# Shaping a minibinder against ASZ1

The surface we are looking at is a mostly helical patch of ASZ1 from Neognathae, possibly a single domain of that protein. Leucines, a valine, a methionine and a cysteine form a nonpolar face, with glutamates alongside. An 80-residue minibinder covers it with its first and fourth helices.

Target sequence: MLQADKNEALKKALFRGDASLIEELLNSGISIETSFQFGWTPLMCAASVANFAVVRLLLDRGANACFEIDKYTVLMAACTAQASEENILNTVELLLSRNADPNLTCRY

Starting binder: SLSRRERFRTLLRMALSQGLVMSEEERREYLRRLRRAARGRPGFLRIIEEVEGEEIEPAFPANKRMLKTLLKVLIRIIKQ

Backbone model:
């Protein structure tokens, strides 16, 4: 599978929440910090749909919880996701628990 | 990882940085709801007082939906 095809498959899996396929693609060598067409990372994509399980999976694999692009943070994406209230709240709390910056340089 | 109180403080700062686009009435109601949830929780009440007295840099861009989400998360942290 071409690298571009793998990236597109990963992006689709992130938005659909297919954790098994996401893990398979990451294990195949796609970078956890890969950048999609508009500069989003896998964590940004997962946060934007407030999928708790996928966000946890990515964070457990070392995804950068402090990622931002044009001052739009992963936490902002989760806060404004089109998802159930419970999924949004759980995802935001997870991100905060994993967003330990001793210098408080992440968005507050 | 941040303690529960430090997560609360960080989020409250984030909320009030968005709240610089709130009316003064909306800001008072936001803080009142948090104080009510923190009744009997002096550690959280102290943090609310401390952050309310801070000069907080305004966030850009500001987002009212984020304010609503953060209120709910803040209350959940108090009640954990």
């Amino acid at each position: 599978m071409l690298q571009a095809d793998k990236n597109e498959a990963l992006k689709k899996a992130l938005f659909r929440g297919d954790a098994s396929l996401i893990e398979e693609l990451l294990n195949s060598g796609i970078s956890i910090e890969t950048s999609f067409q508009f500069g989003w990372t896998p964590l940004m994509c997962a946060a934007s749909v407030a999928n708790f399980a996928v966000v946890r999976l990515l964070l457990d694999r070392g995804a950068n919880a402090c990622f931002e692009i044009d001052k739009y943070t992963v936490l902002m994406a989760a806060c404004t996701a089109q998802a159930s209230e419970e999924n949004i709240l759980n995802t935001v709390e997870l991100l905060l628990s994993r967003n330990a910056d001793p210098n408080l340089t992440c968005r507050y | 990882s941040l303690s529960r109180r430090e997560r609360f403080r960080t989020l409250l700062r984030m909320a009030l940085s968005q709240g610089l686009v709130m009316s003064e009435e909306e800001r008072r109601e936001y803080l009142r709801r948090l104080r009510r949830a923190a009744r009997g929780r002096p550690g959280f009440l102290r943090i609310i007082e401390e952050v309310e007295g801070e000069e907080i840099e305004p966030a850009f861009p500001a987002n009212k939906r984020m304010l609503k989400t953060l209120l709910k998360v803040l209350i959940r942290i108090i009640k954990q």

Every structure and outcome here is a prediction, with no binding measurement behind it.

Binder helix 1 lies against target Leu75, Leu96 and Tyr108, while helix 4 runs from target Cys79 across Leu89 to Glu93. Each step mutates the best design so far, which we call the reference, and only an improvement is carried forward. Mutations are always in the binder.

## Ser1Gln/Met14Ile

We begin with Ser1, which grazes target Ser97, and Met14 in helix 1, which rests against target Leu75 and Tyr108. The pair of mutations is predicted to be neutral. Gln1 settles against Ser97, while the shorter Ile14 keeps Tyr108 but loses Leu75, so gains and losses may cancel.

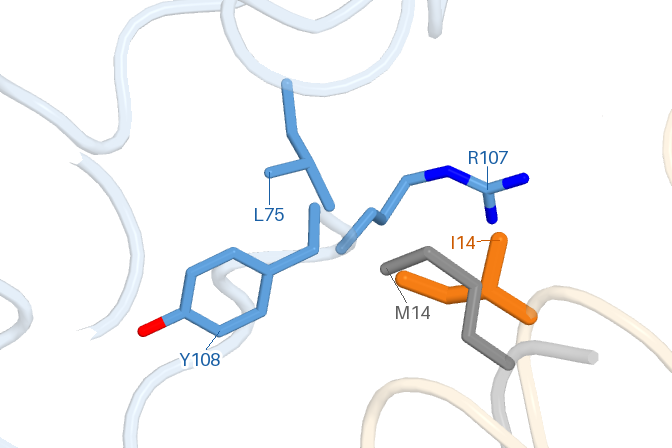
Met14Ile near target Leu75, Arg107 and Tyr108, with the old side chain gray, the new one orange and target residues blue. The close-ups each come from a single predicted structure, whose polar contacts are dashed; some don't hold up in repeat predictions, and the text doesn't count them.

## Gln80Gly

At the other end of the chain, Gln80 hydrogen-bonds to target Glu93. Glycine leaves predicted binding about the same. The bond disappears with the side chain, suggesting that this terminal contact contributes little.

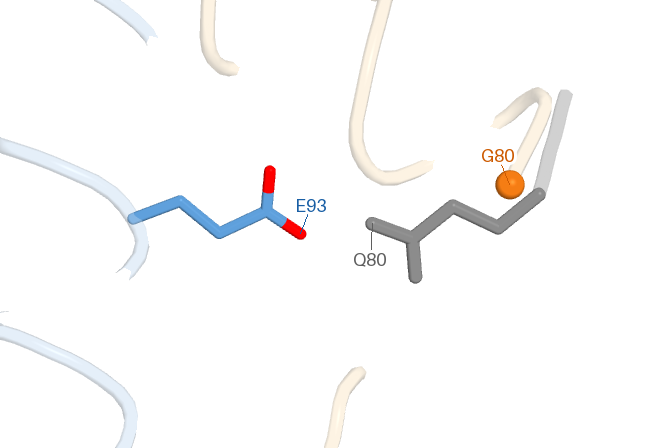
Gln80Gly beside target Glu93.

## Arg13Tyr/Arg65Asn/Lys72Tyr

Arg13 in helix 1 has no steady target partner. In helix 4, Arg65 hydrogen-bonds to the backbone of target Thr80 and Ala81, and Lys72 touches target Leu89 and forms a salt bridge with Glu85. Replacing all three is predicted to weaken binding. No reliable pose emerges, so lost helix 4 contacts and reduced positive charge are only possible explanations.

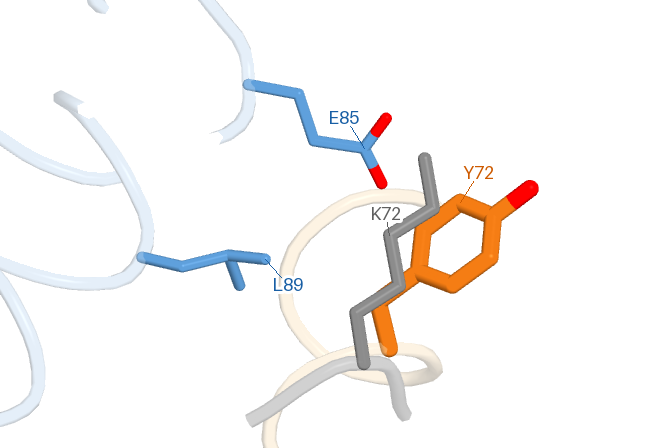
Lys72Tyr with target Glu85 and Leu89.

## Leu2Pro

Leu2, in the opening loop, only brushes target Asn99. With proline, the design performs much like the reference in silico. Pro2 rests on target Ser97, and its rigid ring is probably tolerated because it lies outside the helix.

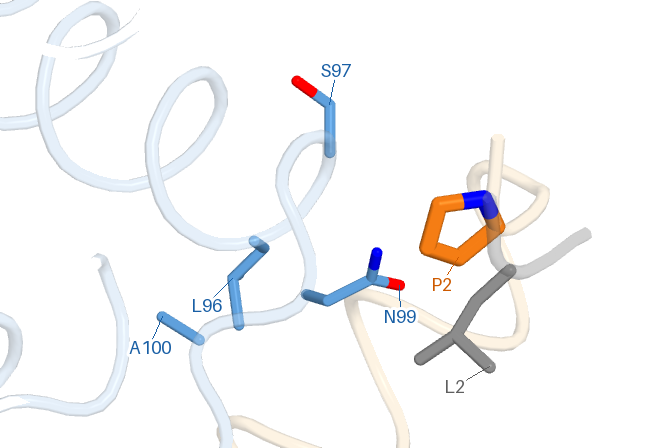
Leu2Pro near target Leu96, Ser97, Asn99 and Ala100.

## Thr10Ile/Phe60Glu

Thr10 in helix 1 leans on target Tyr108, while the loop residue Phe60 makes no lasting target contact. Together, the mutations are predicted to stabilize the complex, and this becomes the reference.

Ile10 keeps Tyr108, offering the ring a more nonpolar neighbor. Glu60 finds no steady partner, but binder Glu57 gains a salt bridge to target Lys71. Better packing or a more acidic loop could be responsible, and we cannot separate them.

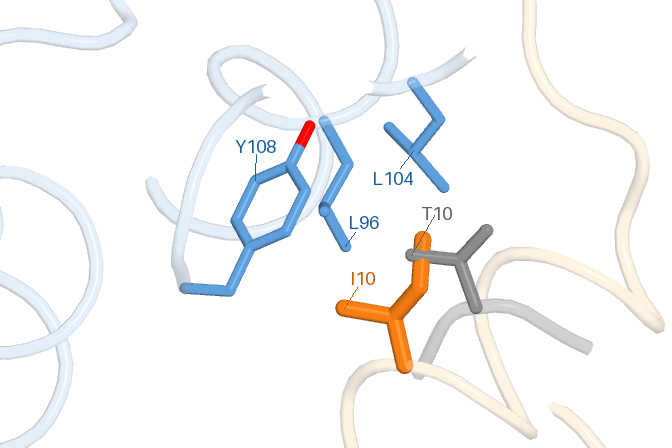
Thr10Ile among target Leu96, Leu104 and Tyr108.

## Leu70Trp/Arg76Tyr/Gln80Tyr

Along helix 4, Leu70 touches target Cys79, and Arg76 engages target Leu89, Asn90 and Glu93. Gln80, just beyond, also bonds to Glu93. The variant with three aromatics is expected to be a far weaker binder. It cannot be placed with confidence; the rings may crowd the interface while displacing polar contacts.

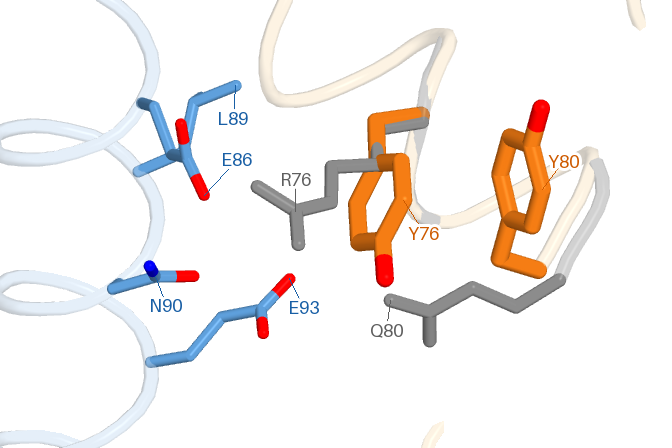
Arg76Tyr and Gln80Tyr, laid onto the earlier pose, with target Glu86, Leu89, Asn90 and Glu93.

## Glu57Asp/Val73Ala

This step shortens Glu57, the loop partner of target Lys71, and Val73, which meets target Leu89 from helix 4. The predicted effect is neutral. The salt bridge goes and Ala73 scarcely reaches Leu89, so neither contact appears essential here.

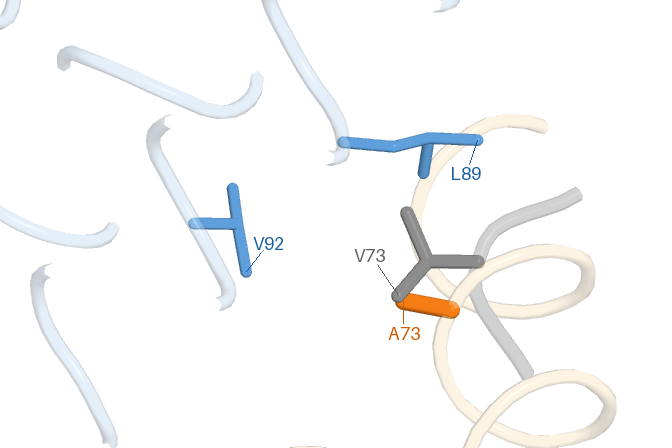
Val73Ala facing target Leu89 and Val92.

## Arg7Ile

Arg7 in helix 1 lies against target Leu96. Isoleucine is predicted to strengthen binding, and we carry it forward.

Ile7 contacts both Leu96 and target Glu93. Binder Arg4 gains a salt bridge to Glu93, although the bonds from binder Glu57 and Gln80 drop away. Here a single mutation earns the credit, probably because a compact hydrocarbon suits a leucine neighbor better than a long, charged side chain does.

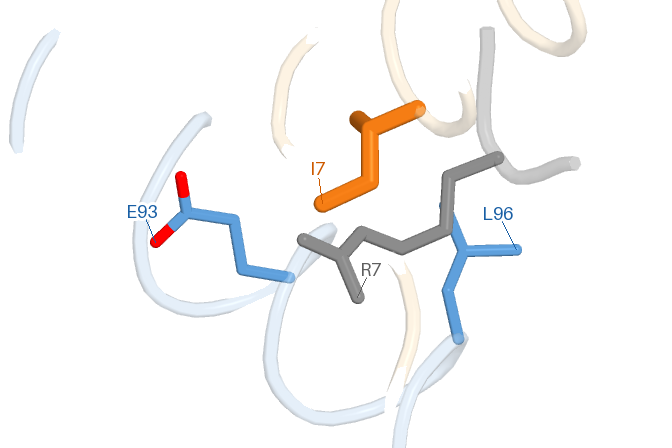
Arg7Ile against target Glu93 and Leu96.

## Arg4Asn/Arg65His/Leu70Lys

Arg4 in helix 1 now pairs with target Glu93, while Arg65 and Leu70 touch target Thr80 and Cys79, respectively. This combination underperforms badly in silico and yields no dependable pose. Losing a salt bridge or putting a charge against the cysteine could each be costly.

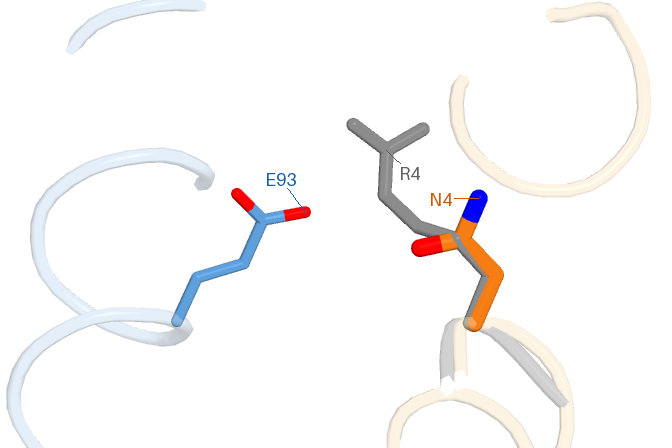
Arg4Asn, laid onto the earlier pose, near target Glu93.

## Ile10Leu/Arg65Gln

Ile10 sits against target Leu96 and Tyr108, and Arg65 against target Thr80. Mutating both is predicted to be strongly deleterious. The binder shifts: Leu10 merely skims target Asn103, Gln65 has no steady partner, and the Arg4 salt bridge is lost. Side-chain branching may matter at position 10, but removing the arginine could equally be the cause.

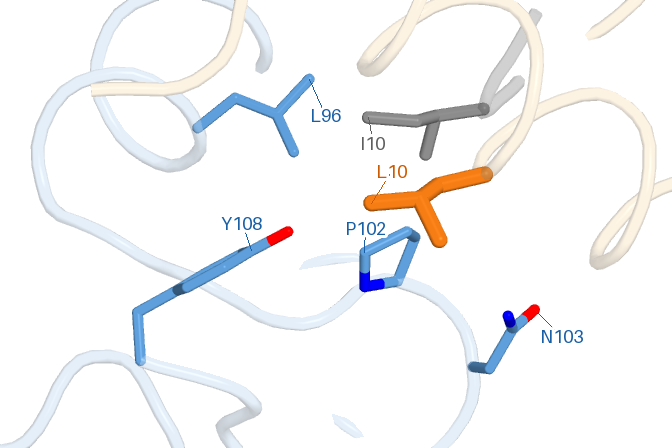
Ile10Leu with target Leu96, Pro102, Asn103 and Tyr108.

## Thr69Ile

Thr69 in helix 4 nestles against target Cys79 and Ile88. Isoleucine is predicted to destabilize the complex greatly. It keeps Ile88 but loses Cys79, which suggests that this spot fits the small, hydroxyl-bearing threonine closely.

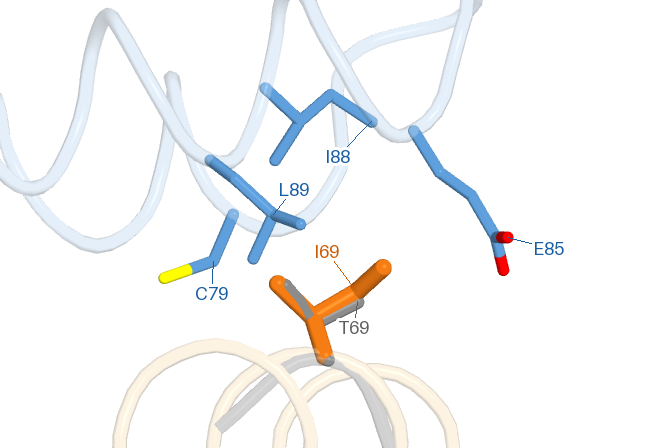
Thr69Ile, with the old binder laid onto the new pose, near target Cys79, Glu85, Ile88 and Leu89.

## Arg65Trp/Leu70Tyr

Next, aromatic rings replace Arg65 and Leu70, the neighbors of target Thr80 and Cys79. A much weaker binder is expected. There is no trustworthy pose to inspect, though this stretch of the target may lack room for such bulk.

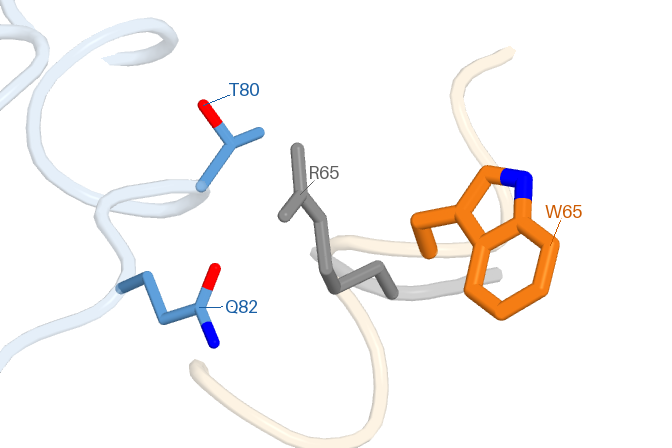
Arg65Trp, laid onto the earlier pose, beside target Thr80 and Gln82.

## Glu60Asp/Asn63Ser/Lys72Ser

In the loop, Glu60 and Asn63 lightly touch target Lys71 and Thr80, respectively, while Lys72 in helix 4 lies against target Glu85. Predicted binding hardly changes. Asp60 loses its faint contact, Ser63 stays marginal, and Ser72 hydrogen-bonds to Glu85, so a small polar residue can apparently stand in for the lysine.

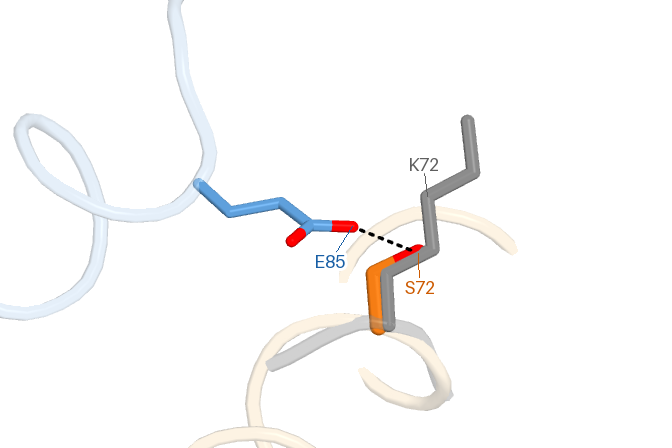
Lys72Ser next to target Glu85.

## Thr69Met

We return to Thr69, still against target Cys79 and Ile88, with a long, flexible replacement. Methionine is predicted to weaken binding sharply. It reaches target Glu85 and Ile88 but leaves Cys79, so flexibility does not seem to make up for threonine's compact fit.

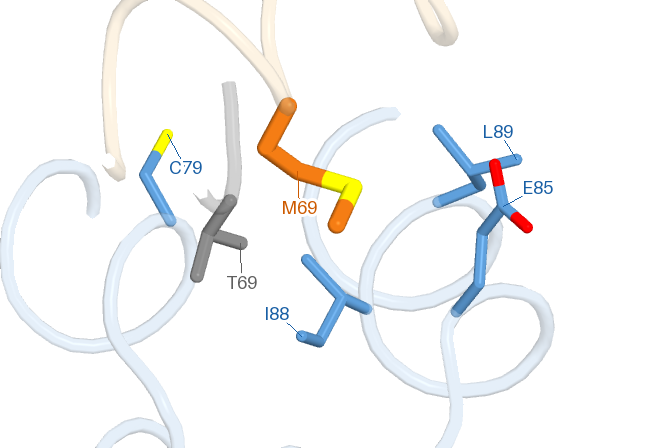
Thr69Met among target Cys79, Glu85, Ile88 and Leu89.

## Ser1Asn

In the current reference, the terminal Ser1 has no steady contact with the target. Asparagine is predicted to be neutral. It makes no contact either, as we might expect of a free chain end.

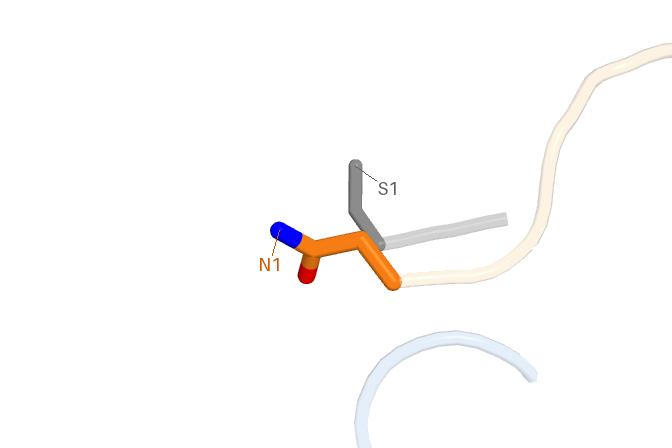
Ser1Asn, with no target residue close enough to draw.

## Ile10Val/Leu70Phe/Arg76His

Ile10 touches target Leu96 and Tyr108, and Leu70 touches target Cys79. Arg76 spans target Glu85, Glu86 and Leu89, forming a salt bridge with Glu86. The variant underperforms by a wide margin in silico.

Val10 loses Tyr108, Phe70 keeps Cys79, and His76 gives up Leu89 and trades the salt bridge for a hydrogen bond. Shorter reach at positions 10 and 76 may contribute, as may extra bulk at 70.

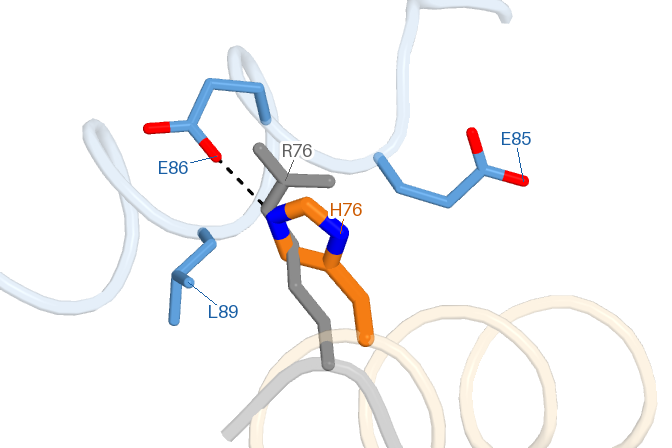
Arg76His with target Glu85, Glu86 and Leu89.

## Leu11Lys/Lys72Asp/Ile77Val

Leu11 in helix 1 contacts target Val92; in helix 4, Lys72 meets target Glu85 and Ile77 meets target Leu89. These mutations are predicted to be severely deleterious, and the binder's placement becomes uncertain. Plausibly, Lys11 brings charge into a nonpolar patch and Asp72 repels Glu85.

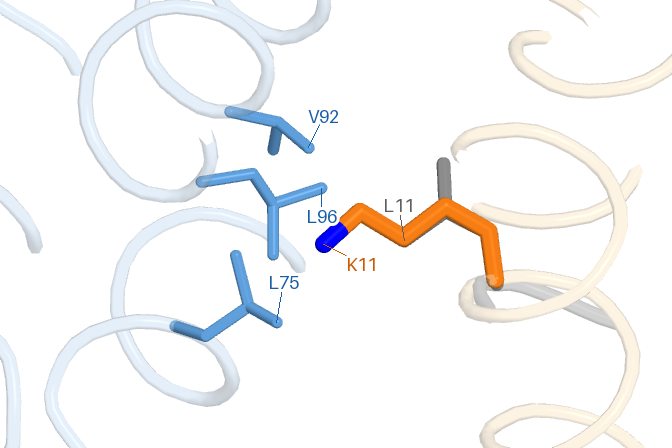
Leu11Lys, laid onto the earlier pose, near target Leu75, Val92 and Leu96.

## Leu11Ala/Arg33Ile/Ile77Leu

Leu11 and Ile77 again start against target Val92 and Leu89, while Arg33 in helix 2 has no steady target contact. This design far outperforms the reference in silico and takes its place.

The pose shifts. Ala11 just grazes target Leu96, Leu77 lies against target Glu93, and Ile33 stays off the interface. Binder Leu2, Ile7 and Met66 gain contacts with target Ala100, Ser97 and Leu75, respectively, although the Arg4 salt bridge is lost. A smaller residue at 11 may let the helices settle differently, but no mutation is tested alone.

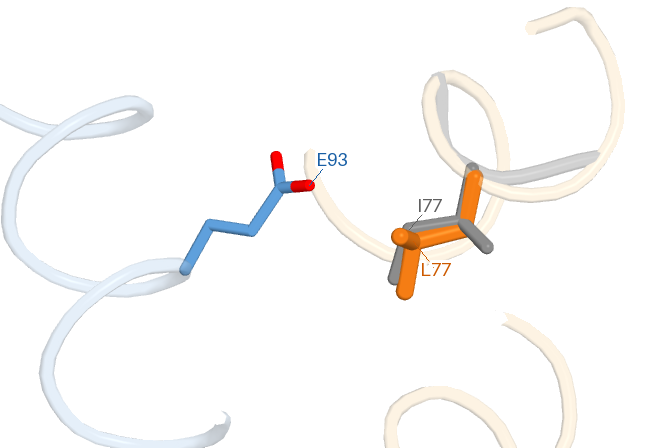
Ile77Leu, with the old binder laid onto the new pose, beside target Glu93.

## Thr69Asn

In the new pose, Thr69 touches target Cys79 and hydrogen-bonds to its backbone. Asparagine, also polar, is predicted to destabilize the complex substantially. It preserves the hydrogen bond but packs against target Ile88 instead, and binder Arg76 loses its bonds to target Glu86 and Leu89. Hydrogen bonding alone seems insufficient without threonine's shape.

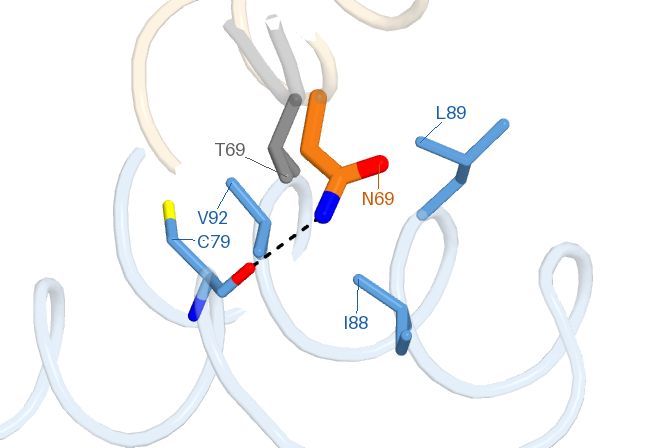
Thr69Asn with target Cys79, Ile88, Leu89 and Val92.

## Arg7Ile/Thr10Ile/Leu11Ala/Arg33Ile/Phe60Glu/Ile77Leu

The best design overall carries these six mutations. Its interface is modelled with confidence, and it is expected to be a far stronger binder than our starting point.

Final sequence: SLSRREIFRIALRMALSQGLVMSEEERREYLRILRRAARGRPGFLRIIEEVEGEEIEPAEPANKRMLKTLLKVLIRLIKQ

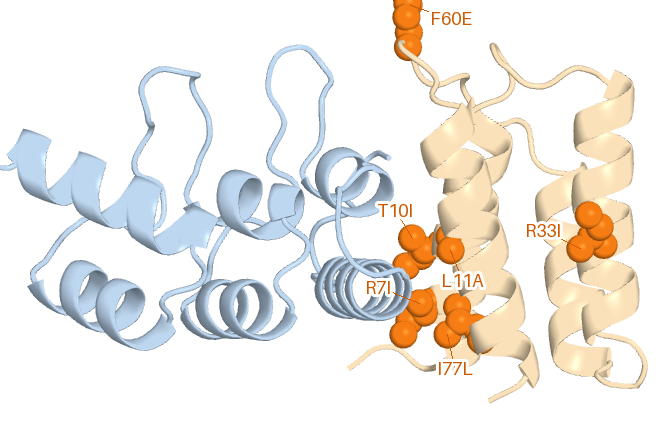
The final complex, with the target pale blue, the binder pale orange and side chains that differ from the start as orange spheres.

So what does this target want? On binder helix 4, the predictions favor threonine at 69 against target Cys79; isoleucine, methionine and asparagine each carry a large predicted cost. Around it, binder Met66, Leu70 and Val73 cover the nonpolar face, Arg65 meets target Thr80, and Arg76 reaches target Glu86, Asn90 and Glu93. Keeping Arg65, Leu70 and Arg76 is favored, although they are only ever replaced alongside other mutations. Position 72 accepts lysine or serine opposite target Glu85.

On helix 1, the predictions favor isoleucine at 7 against target Leu96, with a nonpolar residue at 14 against target Tyr108. Binder Ile10, Ala11 and Leu77 are supported only as parts of combinations, as is Glu60, which ends up paired with target Lys71. The chain ends tolerate change.

The patterns to avoid appear to be aromatic bulk along the contact face of helix 4, charge at positions 11 and 70, and an acid facing target Glu85. The predictions favor compact side chains over the nonpolar face, with positive or polar ones reaching the glutamates beside it.